Editing a helical minibinder against a DUF4142 protein

The target was a DUF4142 domain-containing protein from Hyphomicrobiales. Its site was a mostly helical surface bordered by loops.

Target sequence: MLRRSFLLALGGLGLSTLAVQARTNSQRDFKTADLMGGAFAMRTSQLALTRTGNPDVVNFANAEIAEQVQVASALGAAPGSVPLRPDHATMLQRLQVTPSGPFDRMYVQGQIRGHRELLALNNSYLRTGGNPQEQQVAQMSLPVIQRHLAILSNLREMA

Starting binder, 64 residues: DEKEELRGAIRRLRQLLRILRRLAKEVEKSDISPARKKKQKAQIREVMRSVRKDIRKLKKALAQ

Modelled complex:
Amino acid sequence: MLRRSFLLALGGLGLSTLAVQARTNSQRDFKTADLMGGAFAMRTSQLALTRTGNPDVVNFANAEIAEQVQVASALGAAPGSVPLRPDHATMLQRLQVTPSGPFDRMYVQGQIRGHRELLALNNSYLRTGGNPQEQQVAQMSLPVIQRHLAILSNLREMA
Amino acid sequence: DEKEELRGAIRRLRQLLRILRRLAKEVEKSDISPARKKKQKAQIREVMRSVRKDIRKLKKALAQ
């Protein structure tokens, strides 16, 4: 059931990722923050594909990269076009030097932290944000972020 | 063995390239404007270039 739901979500990505080209200057803080969180999620996931043999982590990493590419496109930006936040850059550097044994746990912990940050950001934007296209991105992102947190919680518990 | 781990990493990154190619095809089929299709496909290709760079580094390491 979970694998079937996950595949259906991937198959539906095209319908959820309509591009948004217009934005106002007042919305720059949300777009930049969301893109920064996405960049961290993508960069750590690309690293994970070189480091993990766990198929559940591989499946999550692929899904995360695909989702964040579509989010960046919907925000009218190139994936990875913004720099990492300094704390995210530190976490990525630590993950890069983490040995194979603890790697998956460190990756999953970093993804949980990053997704909690994205959840709070997107929830807050829906309450206060004024850009309709960015509100649409936040509305579509929330259930994906929540589903990813559930998957990540299971990955952390499976030791 | 180290070479098997490198081959596995290359294989997984090649699978990611296939996923990204699929996303680009979905952009082409979508109902957004031609200008937006062009921009989004270019953005996906930029991610694919980053992935190909990692594959080249791994293949170089595999050859040593």

The binder's first helix lay against target Leu49, Thr50 and the stretch from Val58 to Gln70. Its second met target Met42, Gln46, Ser73 and the loop from Gly76 to Pro79. All structures and changes in binding described here were computed, not measured.

The first candidate changed binder Lys39 to Gln, which greatly improved predicted binding. Both residues hydrogen-bonded to the backbone of target Gly76, so that contact did not explain the gain. This became the parent, the design on which further edits were made.

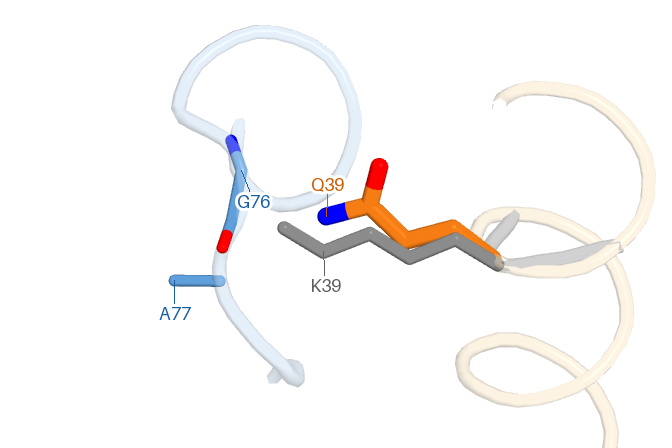
Lys39 to Gln beside target Gly76 and Ala77, with the old side chain gray, the new one orange and the target's residues blue. In every panel, a dashed line is a polar contact in that particular model; only those that persist from model to model count as bonds in the text.

With Gln43 to Asn, Ser50 to Glu and Val51 to Ala, the binder was predicted to bind far more tightly. Asn43 kept a hydrogen bond to the target's Ala77 backbone. Glu50 kept one to target Gln46 and added a salt bridge to Arg43, while Ala51 made no lasting contact. The pose shifted, bringing binder Arg36 against target Ser73 and Ala74. No single edit could take the credit, and all three were carried forward.

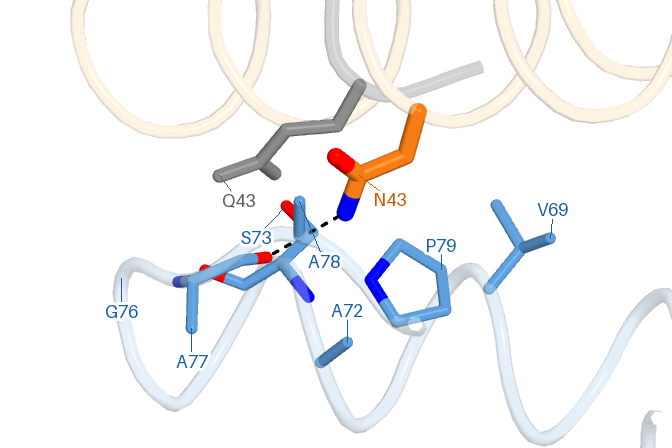
Gln43 to Asn near target Ser73, Ala77 and Pro79.

Next came Arg21 to Gln, Asn43 to Trp and Glu50 to Asp. Computed affinity stayed about level with the parent's. Trp43 traded its backbone hydrogen bond for broad packing along the target loop, Asp50 lost hold of target Arg43 and Gln46, and position 21 remained outside the interface. Gains and losses may have cancelled, and the parent was kept.

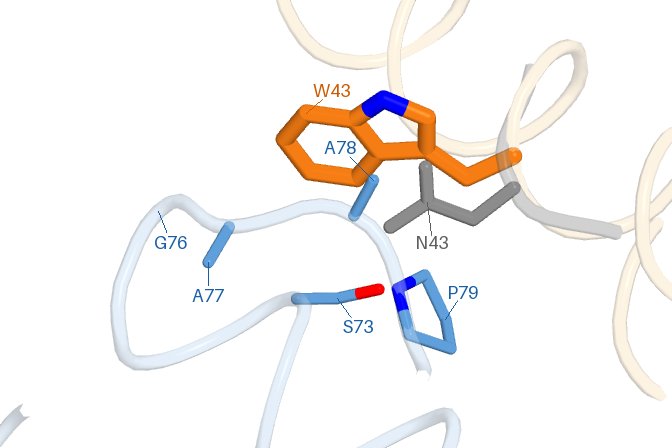
Asn43 to Trp beside target Ser73 and Gly76 through Pro79.

The Arg12 to Gly candidate lost much of the parent's predicted strength and had no reliable pose. Arg12 had hydrogen-bonded to the backbone of target Leu49 and Thr52 while resting on Val58. Glycine has no side chain to do this and also destabilizes helices, so either effect could have contributed.

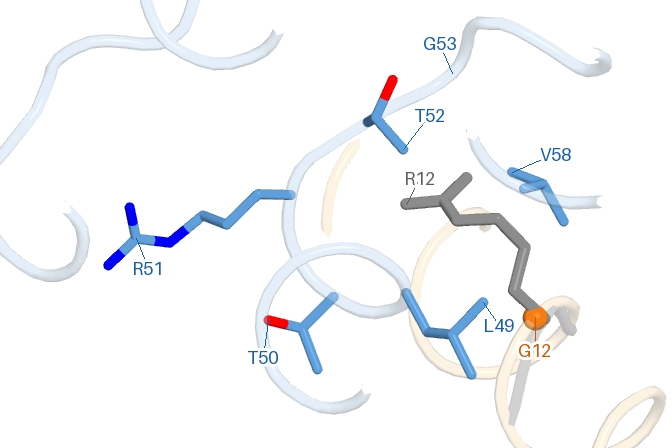
Arg12 to Gly, laid onto the parent's pose, with target Leu49, Thr52 and Val58.

Introduced together, Leu16 to Ser, Gln39 to Gly and Glu50 to Ser had little effect on predicted binding. Ser16 gave up packing against target Leu49 and Ile65 but hydrogen-bonded to Asn62. Gly39 left the target loop, and Ser50 lost the salt bridge. New contacts, including a hydrogen bond from binder Asn43 to target Ser73, perhaps compensated. The edits were not kept.

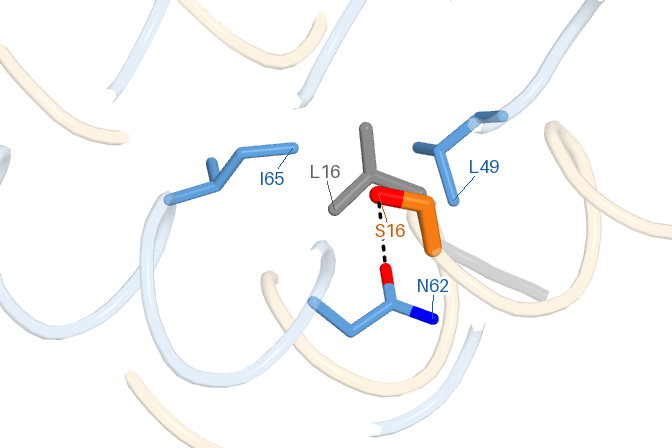
Leu16 to Ser among target Leu49, Asn62 and Ile65.

Once Leu16 to Phe, Leu23 to Met and Ile44 to Arg were made, the binder was expected to bind far more loosely. It could not be placed with confidence. Phenylalanine may have crowded target Leu49 and Ile65, or arginine may have put a charge beside nonpolar Val69, which binder Ile44 had only grazed.

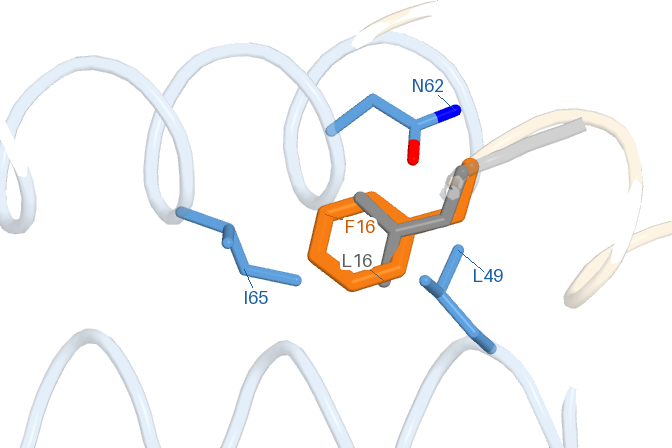
Leu16 to Phe, laid onto the parent's pose, with target Leu49, Asn62 and Ile65.

Another candidate combined Leu16 to Gln, Val47 to Phe and Glu50 to Phe. Its computed affinity was sharply lowered, and no dependable pose emerged. It replaced a nonpolar packing residue with an amide and put two large rings near target Met42, Arg43 and Gln46. Poorer packing and crowding were both plausible causes.

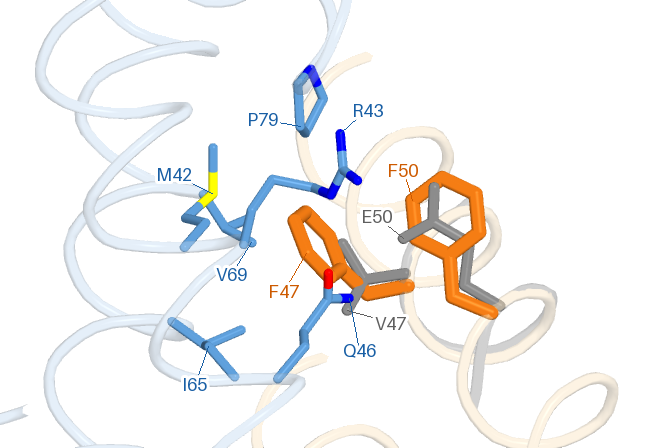
Val47 to Phe and Glu50 to Phe with target Met42, Arg43, Gln46 and Val69.

The modelled interaction of the candidate with Ile19 to Val, Leu23 to Asn and Gln39 to Ser was much weaker than the parent's. Ile19 had rested on target Asn62, Leu23 on Ala66, and Gln39 on Ser73 and the loop. The binder now sat elsewhere, with Asn23 hydrogen-bonding to target Thr90 and Gln93, which suggested that too little packing remained at the original site.

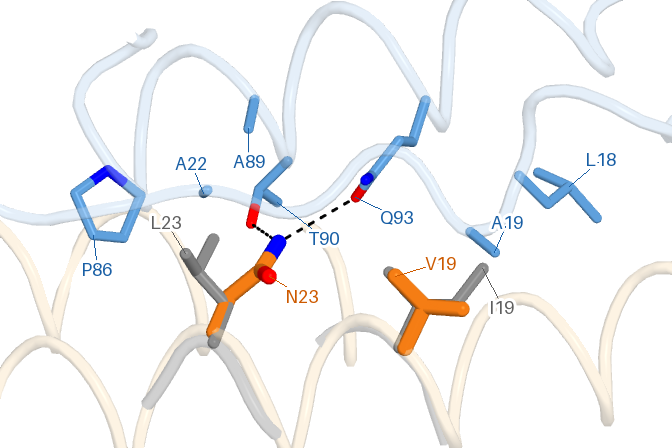
Leu23 to Asn and Ile19 to Val, with the parent laid onto the candidate's pose, near target Ala19, Thr90 and Gln93.

On its own, Leu16 to Val severely impaired predicted binding and left the pose uncertain. Valine is hydrophobic too, but it is shorter and branches next to the backbone, which helices disfavor. It probably offered neither leucine's reach to target Leu49 and Ile65 nor the hydrogen bond to Asn62 that serine had supplied.

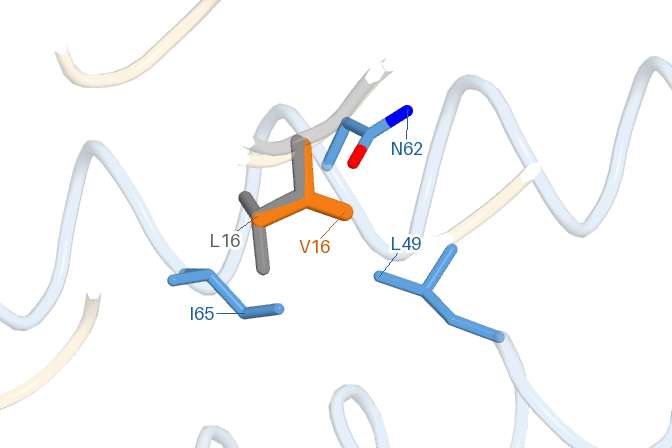
Leu16 to Val, laid onto the parent's pose, with target Leu49, Asn62 and Ile65.

With Gln40 to Arg, the binder was predicted to bind more loosely. Gln40 had packed against target Gln70 and Ser73, with its backbone hydrogen-bonded to the latter. Arg40 kept only the Ser73 packing, and binder Arg36 also let go of the target. Repulsion between arginines one helical turn apart may have disturbed this patch.

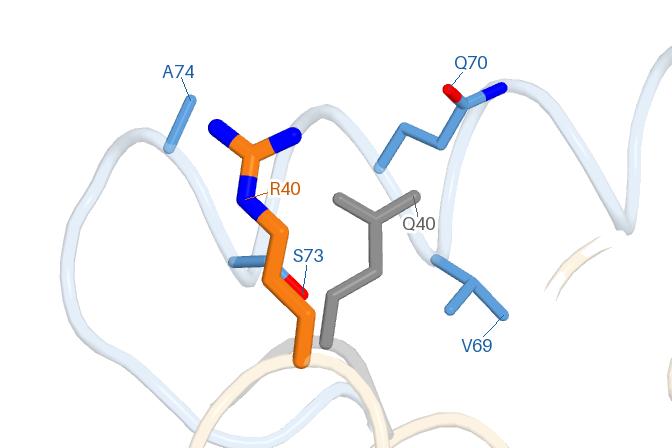
Gln40 to Arg beside target Gln70, Ser73 and Ala74.

Then came Leu23 to Met, Glu28 to Gln and Gln40 to Glu. Relative to the parent, computed affinity was raised. Where leucine had reached only target Ala66, the longer, flexible methionine also covered Val69 and Gln70. Glu40 stayed against target Gln70 and Ser73, and its charge may have suited the binder's basic second helix. Gln28 lay outside the interface. Their separate contributions were unresolved, and this candidate became the parent.

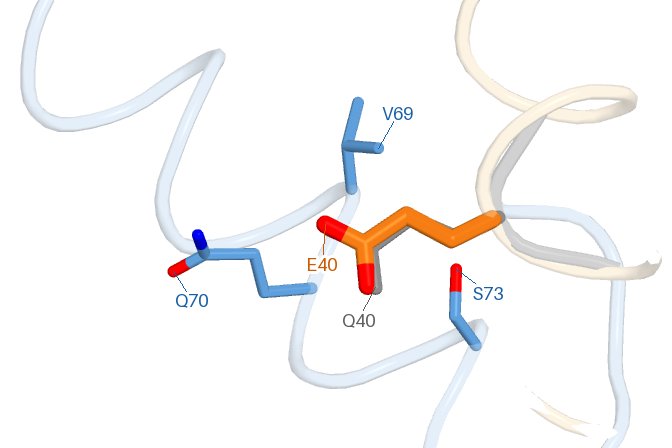
Gln40 to Glu beside target Val69, Gln70 and Ser73.

The Glu46 to Ile candidate roughly kept the new parent's predicted strength. Glutamate had only brushed target Ala78, and isoleucine did no more than brush Ala78 and Pro79. The position seemed too peripheral for a hydrophobic side chain to help, and Glu46 stayed.

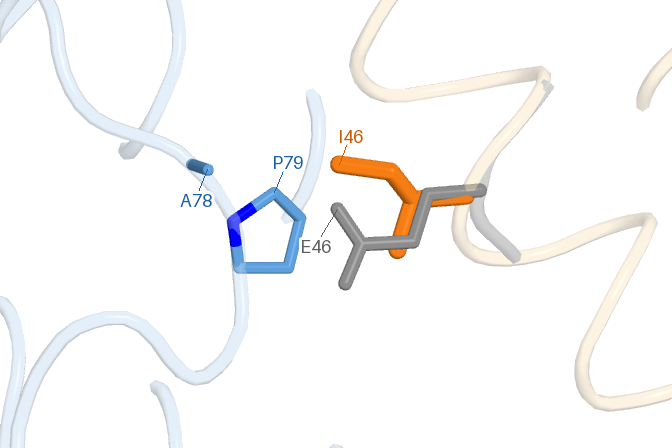
Glu46 to Ile near target Ala78 and Pro79.

Made together, Ala9 to Ser, Asn43 to Tyr and Glu50 to Gly impaired predicted binding. Ser9 added a hydrogen bond to the target's Thr50 backbone. In a shifted pose, however, Tyr43 lay against target Val69, Ala72 and Ala77 without asparagine's hydrogen bonds, and Gly50 lost the salt bridge. The missing polar contacts or a more flexible helix could have been responsible.

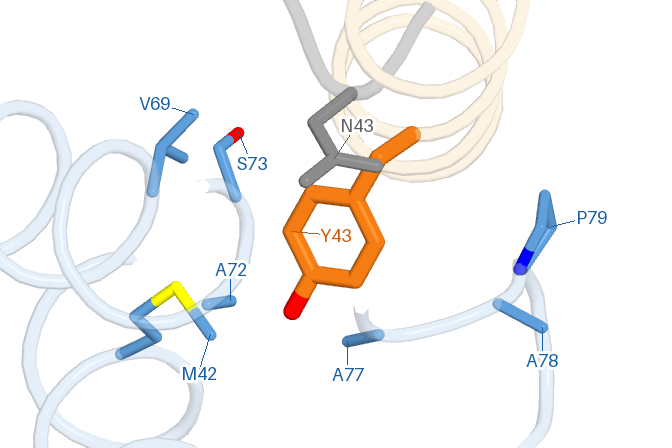
Asn43 to Tyr among target Val69, Ala72, Ser73 and Ala77.

With Arg21 to Gln, Glu26 to Lys and Arg36 to Lys, the binder was expected to bind about as before. Positions 21 and 26 had no persistent target contact in either design. Lys36 lost arginine's packing against target Ala74, apparently a dispensable contact. The parent was unchanged.

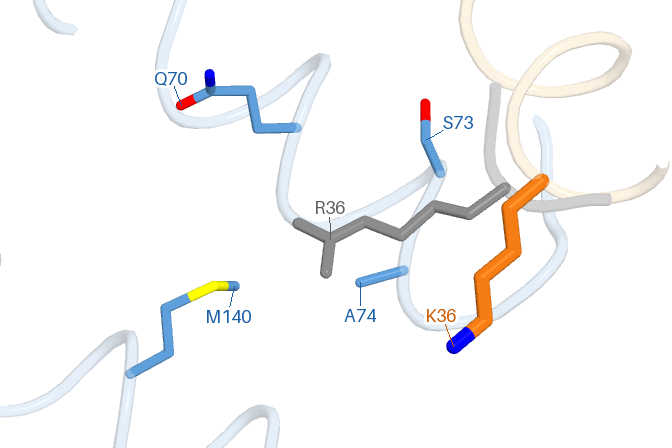
Arg36 to Lys with target Gln70, Ser73, Ala74 and Met140.

A further candidate carried Arg12 to Val, Met23 to Trp and Asn43 to Tyr. Its computed affinity fell far below the parent's, with no trustworthy pose. Valine's side chain could not hydrogen-bond to the backbone of target Leu49 and Thr52, which fitted the earlier glycine result, although the two bulky aromatics may also have interfered.

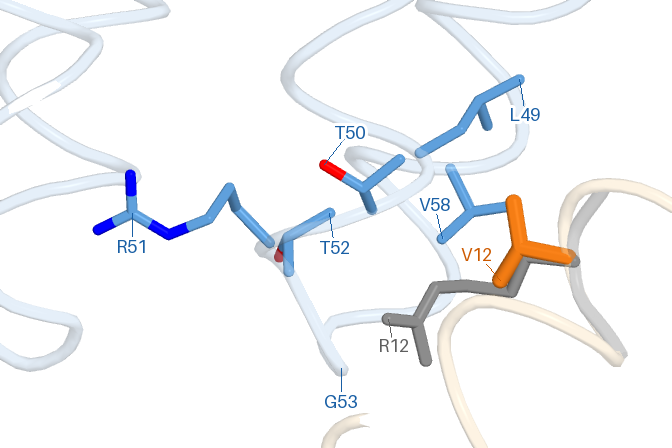
Arg12 to Val, laid onto the parent's pose, with target Leu49, Thr52 and Val58.

With Leu13 to Tyr, Leu16 to Ala and Glu50 to Arg, the modelled interaction lost a great deal of strength, and the binder's placement was uncertain. Both leucines had packed against target Leu49, so enlarging one and trimming the other may have spoiled that fit. Arg50 would also have faced a like charge in target Arg43.

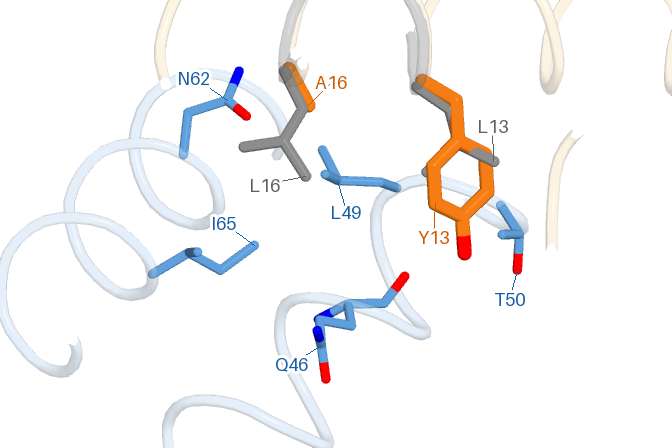
Leu16 to Ala and Leu13 to Tyr, laid onto the parent's pose, with target Leu49, Thr50 and Ile65.

Introduced alone, Glu50 to Ser had essentially no effect on predicted binding. Serine gave up both the salt bridge to target Arg43 and the hydrogen bond to Gln46. These contacts apparently added little, perhaps because water competes well for such polar groups. The parent kept Glu50.

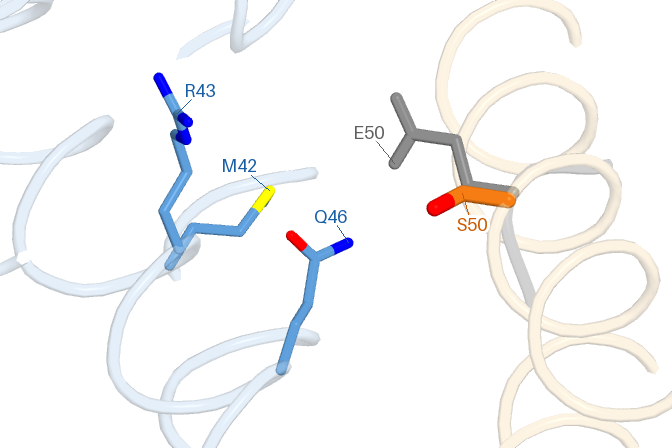
Glu50 to Ser near target Met42, Arg43 and Gln46.

The best design therefore carried Leu23 to Met, Glu28 to Gln, Lys39 to Gln, Gln40 to Glu, Gln43 to Asn, Ser50 to Glu and Val51 to Ala. It was predicted to bind far better than the start, with a confidently modelled interface.

Final sequence: DEKEELRGAIRRLRQLLRILRRMAKEVQKSDISPARKKQEKANIREVMREARKDIRKLKKALAQ

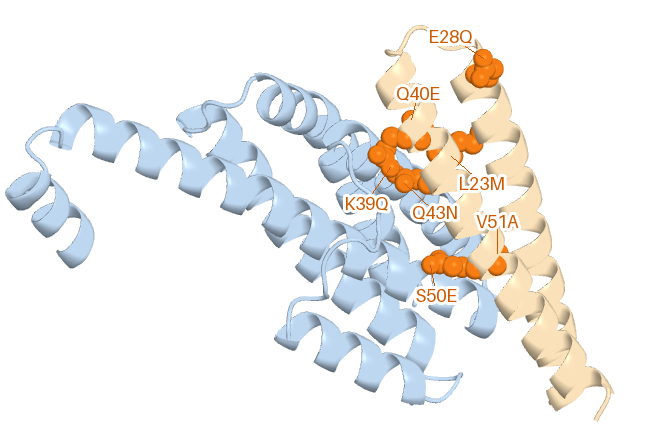
The final complex, with the target pale blue, the binder pale orange and the side chains that differ from the start as orange spheres.

On the binder's first helix, the predictions favored Arg12 bonded to the backbone of target Leu49 and Thr52, and Leu16 against Leu49 and Ile65. Single edits at either position were very costly, although serine at 16 was tolerated in combination. Binder Leu13, Ile19 and Met23 continued the nonpolar stripe from target Thr50 to Gln70, but none was tested alone.

On the second helix, they favored polar side chains along target Gln70, Ser73 and the adjoining loop. Glutamine over lysine at 39 was the clearest case, while Asn43 and Glu40 each arrived with other edits. Position 46 tolerated isoleucine, and position 50 did not need its salt bridge. The predictions argued against glycine at 12, valine at 16 and arginine at 40 and, less certainly, against adding aromatic bulk while changing other interface residues.